# Side-chain swaps in a minibinder against an oxo-4-hydroxy-4-carboxy-5-ureidoimidazoline decarboxylase domain

The target was an oxo-4-hydroxy-4-carboxy-5-ureidoimidazoline decarboxylase domain-containing protein from an unclassified Mycobacterium.

Target sequence: MHQGVGLEAYNALPLRRAVHAVYECCYSVVLATDLAGGRPYADHDALLRRADALLFSLGEVSIDRLLQAYPHMAECPPGAVSMVRAELARINRARLERMLGPEGGFYNW

Starting binder sequence: MSEENVRRIRAAHDELEAAVNAGASPEEIDDKADALFVVALDIFRENPRIADDDQFHAIAVAAYRIPDPRERVATVKRLLQ

Computed backbone of the complex, before any changes:
């Protein structure tokens, strides 16, 4: 059973597949499209830094749309956007790491 | 969304529509769909706040989430009004 796609394989995916893989992690079509369009990434950190930068470039409307995938956070008061972004960044980073798997290769269980 | 960005998206959409209507190979249809994503990406990188625009967001979602090329083209066409 595979636990991640691997960075090299991710970098080689057709654009639509690369977008889909990130969308399943981050639930933002815009973020997923921009992240996939920035391939190839040299290492996990390069990809994760780009994902953070993209998340923090989104406006409040886009963050509110994204929060629909996280009902427990969608109840946060307006004006708490920076706190929400930090939490989304943490979640996105964890999910993207899981999508990629261990640096240097797959990790069988 | 600005008229200029609508025209940029429409140009790539029209190429995708033509390929779908001509019965082009899945590879050619994918290439044209990718070109549309690249246009959307360019627009986003020029002005990241465009992601807040309802028209841009709806087009990006339709281009990504609709698996059937004919339905995708019809939907994006409607959104480009």
């Amino acid at each position: 059973m595979h636990q991640g796609v691997g960075l090299e394989a991710y970098n080689a995916l057709p654009l639509r597949r690369a977008v889909h893989a990130v969308y399943e992690c981050c639930y933002s079509v815009v973020l997923a499209t921009d992240l996939a369009g920035g391939r190839p990434y040299a290492d996990h950190d390069a990809l994760l830094r780009r994902a953070d930068a993209l998340l923090f470039s989104l406006g409040e409307v886009s963050i509110d749309r994204l929060l629909q995938a996280y009902p427990h956070m969608a109840e946060c008061p307006p004006g708490a956007v920076s706190m929400v972004r930090a939490e989304l960044a943490r979640i996105n980073r964890a999910r993207l790491e899981r999508m990629l798997g261990p640096e240097g290769g797959f990790y069988n269980w | 969304m600005s008229e200029e960005n609508v025209r940029r998206i429409r140009a790539a959409h029209d190429e995708l529509e033509a390929a779908v209507n001509a019965g082009a190979s899945p590879e050619e249809i994918d290439d044209k769909a990718d070109a549309l994503f690249v246009v959307a990406l360019d627009i986003f990188r020029e002005n990241p706040r465009i992601a807040d625009d309802d028209q841009f967001h709806a087009i990006a979602v339709a281009a990504y989430r609709i698996p059937d090329p004919r339905e995708r083209v019809a939907t994006v066409k409607r959104l480009l009004q």

All complexes were modeled, so structures and binding outcomes alike were predictions rather than measurements.

## Step 1: F37E

F37E, in the binder's second helix, was predicted to impair binding. F37 had rested against target L15, R16 and T33, whereas the variant could not be placed reliably. Although glutamate can pair with arginine, it probably could not replace the ring's broad nonpolar surface. The starting design remained the current lead.

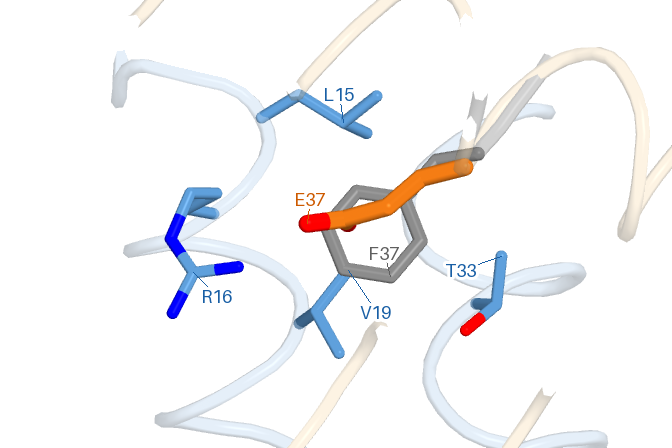
F37E laid onto the earlier pose, with the old side chain in gray, the new one in orange and target L15, R16, V19 and T33 in blue. In every panel, a dashed line is a polar contact in that particular model; the text goes by what most predictions agree on, which may be fewer bonds.

## Step 2: Y64L

With Y64L in helix 4, the design was expected to be a stronger binder. The tyrosine had lain against target V19, Y23 and V29, hydrogen bonding to H20 and, through its backbone, to R16. Leucine nestled against V19, H20 and Y23, and the pose shifted.

Binder D30 gained salt bridges to target R16 and R17, and binder F37 reached target V19. In exchange, binder L41 left target D34, binder F44 left target L58, and binder R45 lost its hydrogen bond to the backbone of target D34. The smaller side chain may have let the whole binder settle more favorably. This variant became the current lead.

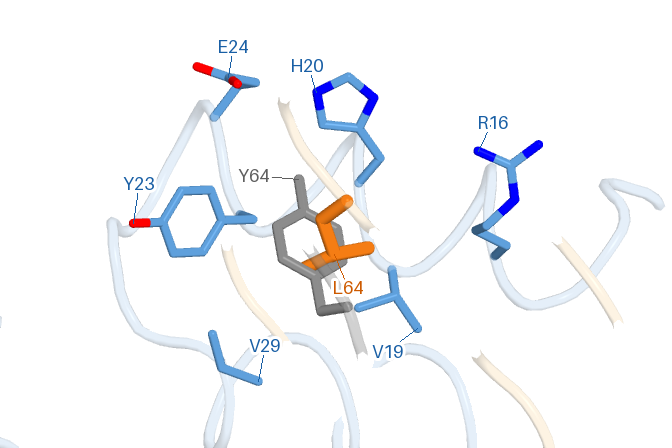
Y64L beside target R16, V19, H20, Y23, E24 and V29.

## Step 3: D34P

The binder swap D34P, in helix 2, was predicted to be highly damaging and was dropped. In the current lead, this aspartate formed a salt bridge with target R16; with proline, no dependable pose emerged. Proline lacks both the charge and the backbone amide hydrogen that a helix uses, so either loss could have contributed.

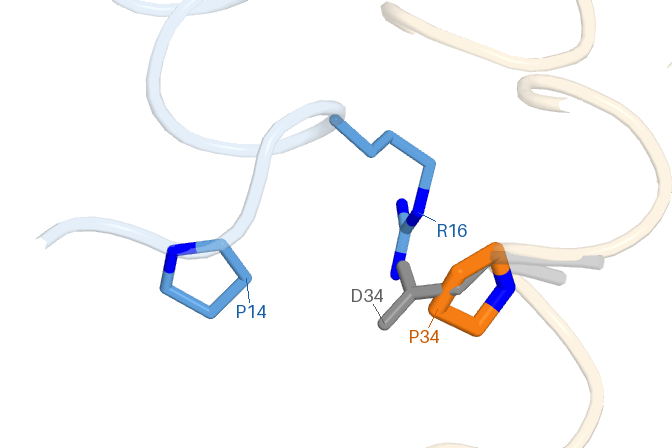
D34P overlaid on the earlier pose, near target P14 and R16.

## Step 4: D30P

A turn earlier in the same helix, D30P gave a variant predicted to bind more weakly. Binder D30 had paired with target R16 and R17, while proline made no lasting contact. The backbone of binder L64 gained a hydrogen bond to target R16, apparently too little to offset the lost charge pairing. The aspartate stayed.

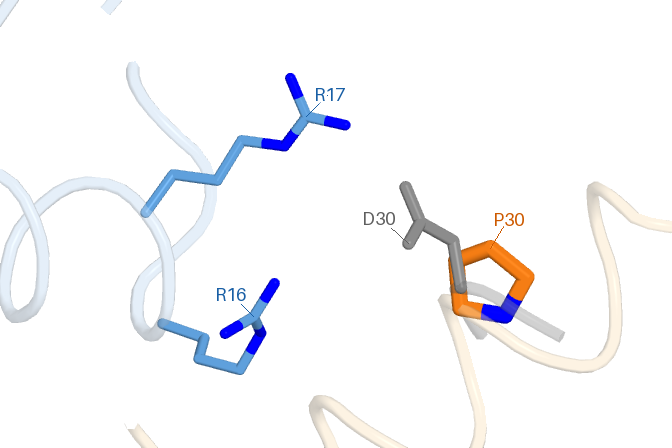
D30P with target R16 and R17.

## Step 5: D30W

D30W was predicted to impair binding severely and was set aside. A large, neutral ring replaced the carboxylate that had engaged target R16 and R17, and the binder's placement became uncertain. Tryptophan can stack on arginine, but that seemed no substitute for a negative charge here.

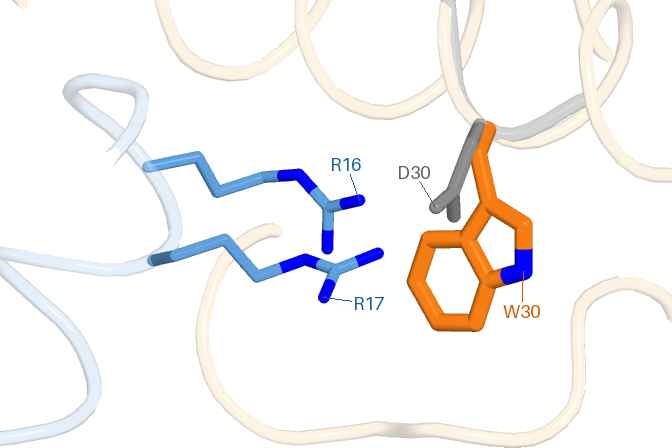
D30W superimposed on the earlier pose, beside target R16 and R17.

## Step 6: L64F

Back in helix 4, the L64F variant was expected to be a weaker binder than the current lead. Leucine had fitted against target V19, H20 and Y23, but phenylalanine gave no trustworthy complex. Since tyrosine had also fared worse, this patch may suit a branched aliphatic group better than a rigid ring. Leucine was retained.

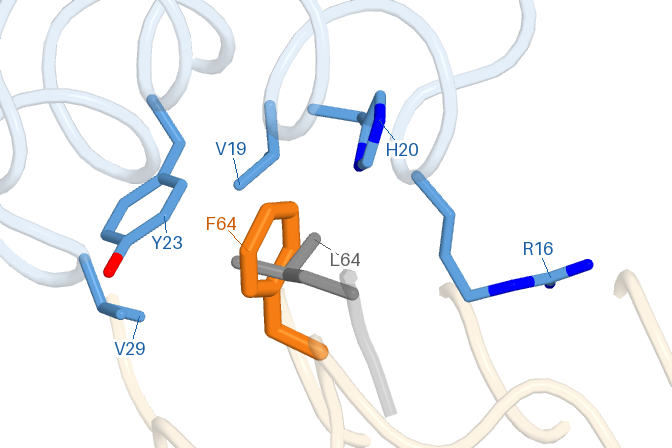
L64F among target R16, V19, H20, Y23 and V29.

## Step 7: D34W

A binder carrying D34W was predicted to bind far more weakly, so the current lead stood. The swap removed the acidic partner of target R16 and left the pose unresolved. Tryptophan does not break helices as proline does, which suggested that the lost charge mattered in both swaps at this position.

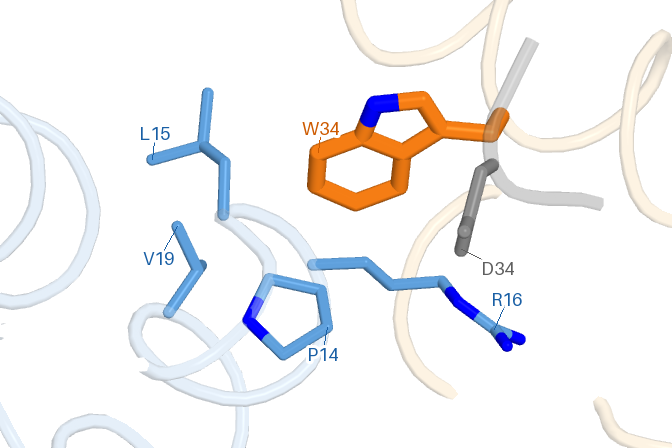
D34W near target P14, L15, R16 and V19.

## Step 8: D30Y

Severe damage to binding was predicted for D30Y, which was not kept. The salt bridges to target R16 and R17 were no longer possible, and no convincing arrangement took their place. Tyrosine's hydroxyl can form hydrogen bonds, but neutral polarity on a bulky ring was probably a poor match for these arginines.

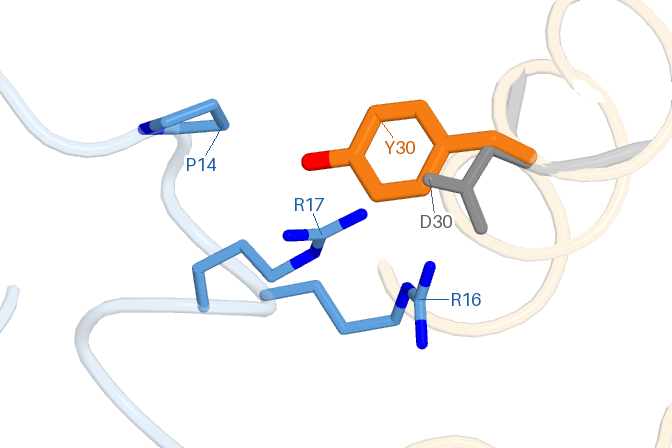
D30Y laid onto the earlier pose, with target P14, R16 and R17.

## Step 9: D30I

The D30I variant was expected to be a much weaker binder and was discarded. Nonpolar isoleucine could not pair with target R16 and R17 as aspartate had, and its complex was too uncertain to interpret. Side chains of quite different shapes had now fallen short here, pointing to the missing charge as a shared cause. The contacts did not clearly explain why proline had cost less.

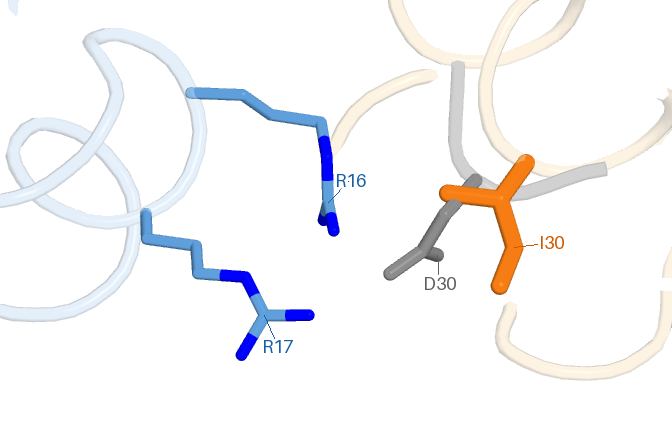
D30I next to target R16 and R17.

## Step 10: L64A

L64A was predicted to impair binding greatly, and leucine again stayed. Alanine offered only a methyl group where leucine had covered target V19, H20 and Y23, and the binder had no well-defined position. Together with the aromatic variants, this suggested a need for nonpolar bulk of intermediate size.

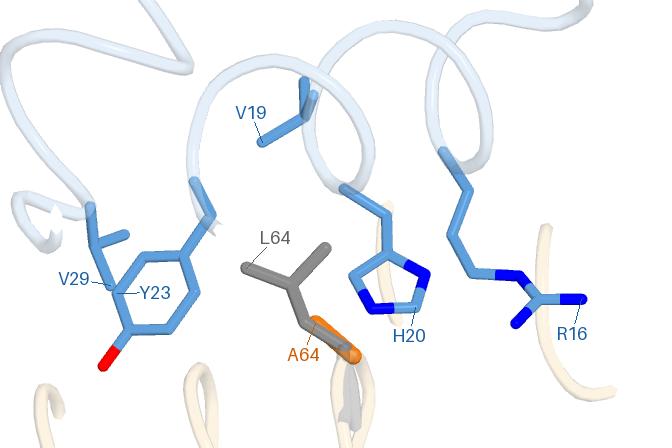
L64A overlaid on the earlier pose, among target R16, V19, H20, Y23 and V29.

## Step 11: R72M

With R72M in helix 5, the binder was predicted to bind much more tightly. Binder R72 had held a positive charge close to target R16. Methionine only grazed that residue, while the backbone of binder A63 gained a hydrogen bond to it. With so little new packing, relief of charge repulsion was the likeliest explanation. The design with Y64L and R72M became the current lead.

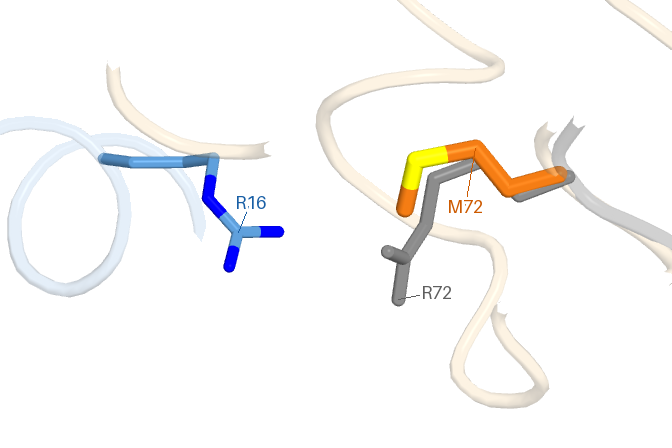
R72M beside target R16.

## Step 12: F37V

F37V, in helix 2, was predicted to be very damaging and was not carried forward. The ring had pressed against target R16 and V19, whereas valine met L15 and R16. Binder A33 gained contact with target R16, and binder L41 and F44 with target D34. However, binder D30 lost its salt bridge to target R17, and binder A63 its hydrogen bond to target R16. The large ring may have supported a fit that kept these polar partners aligned.

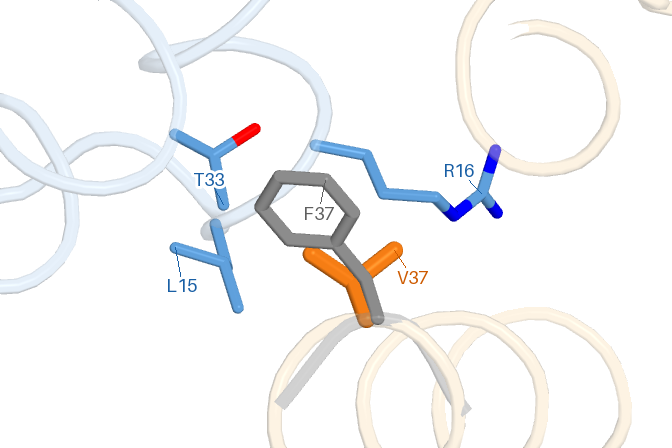
F37V with the old binder laid onto the new pose, near target L15, R16 and T33.

## Step 13: D30E

D30E was predicted to be tolerated, with binding about unchanged. Glutamate preserved the salt bridges to target R16 and R17 despite its extra methylene. Set against the neutral replacements, this implied that charge mattered more than exact reach. The current lead kept D30.

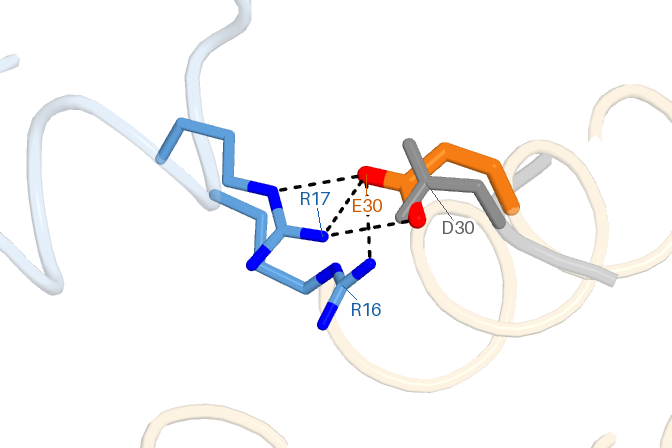
D30E with target R16 and R17.

## Step 14: L41V

The helix 2 swap L41V was predicted to be advantageous. Leucine had touched target L15, and valine touched both L15 and T33. Binder F44 also gained contact with target T33 and D34, and binder L64 with target R16. The shorter side chain plausibly let neighboring surfaces close together. L41V joined Y64L and R72M in the current lead.

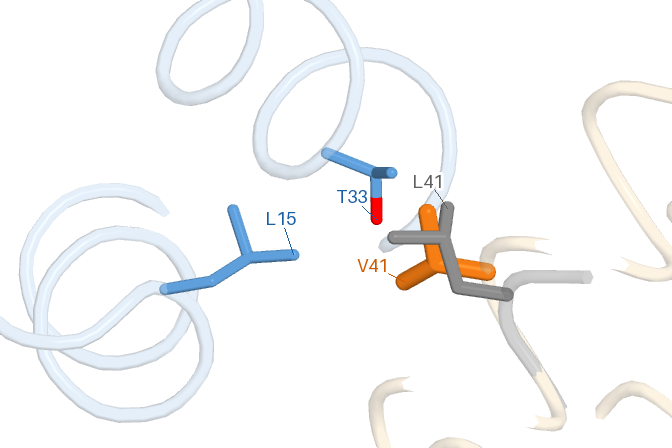
L41V beside target L15 and T33.

## Step 15: V61I

V61I, in the binder's fourth helix, was predicted neither to improve nor to impair binding appreciably. Valine had only brushed target Y23 and V29, while the longer isoleucine sat against them. The contacts did not explain why fuller packing brought no benefit, and valine stayed.

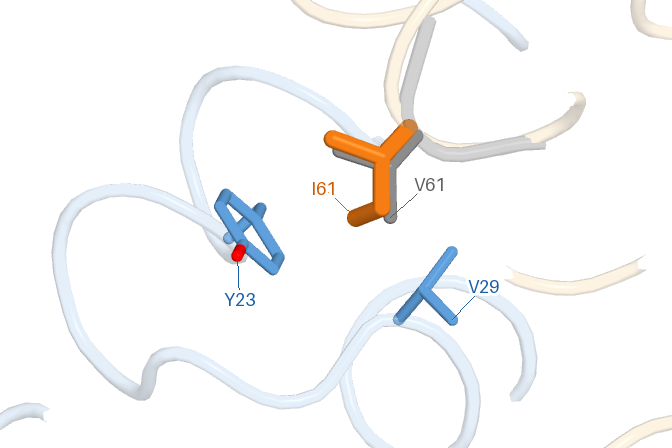
V61I near target Y23 and V29.

## Step 16: D52H

With D52H in helix 3, the design was expected to bind about as tightly as the current lead. Histidine kept the aspartate's contact with target V61 but lost its backbone hydrogen bond to target R65, and binder F44 parted from target D34. These interactions seemed to contribute little on balance. The swap was not adopted.

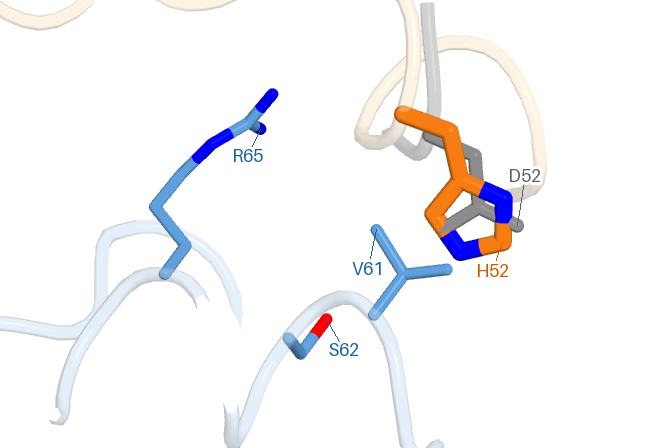
D52H with target V61, S62 and R65.

## The final design: L41V, Y64L and R72M

The best design of the series combined L41V, Y64L and R72M, and was predicted to bind far more tightly than the start.

Final binder sequence: MSEENVRRIRAAHDELEAAVNAGASPEEIDDKADALFVVAVDIFRENPRIADDDQFHAIAVAALRIPDPREMVATVKRLLQ

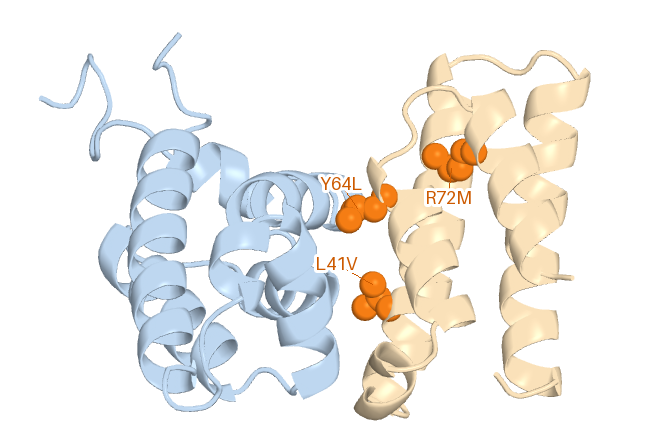
The whole final complex, with the target in pale blue, the binder in pale orange and the side chains changed by L41V, Y64L and R72M as orange spheres.

## What the predictions favored

Around target R16 and R17, the predictions favored complementary charge: aspartate or glutamate at binder position 30, aspartate at 34, and neutral methionine over arginine at 72.

Nonpolar sites each had a preferred size. These were phenylalanine at binder position 37 against target R16 and V19, compact valine at 41 against target L15 and T33, and leucine at 64 against target R16, V19, H20 and Y23. Binder positions 52 and 61 each tolerated the swap tried. The modeled interface also included positions never varied, among them binder F44 against target V30, T33 and D34, and salt bridges from binder D54 to target R65 and from binder R65 to target E24.

In the binder, the predictions argued against neutral replacements at 30 or 34, glutamate or valine at 37, an aromatic ring or alanine at 64, and a positive charge at 72 facing target R16.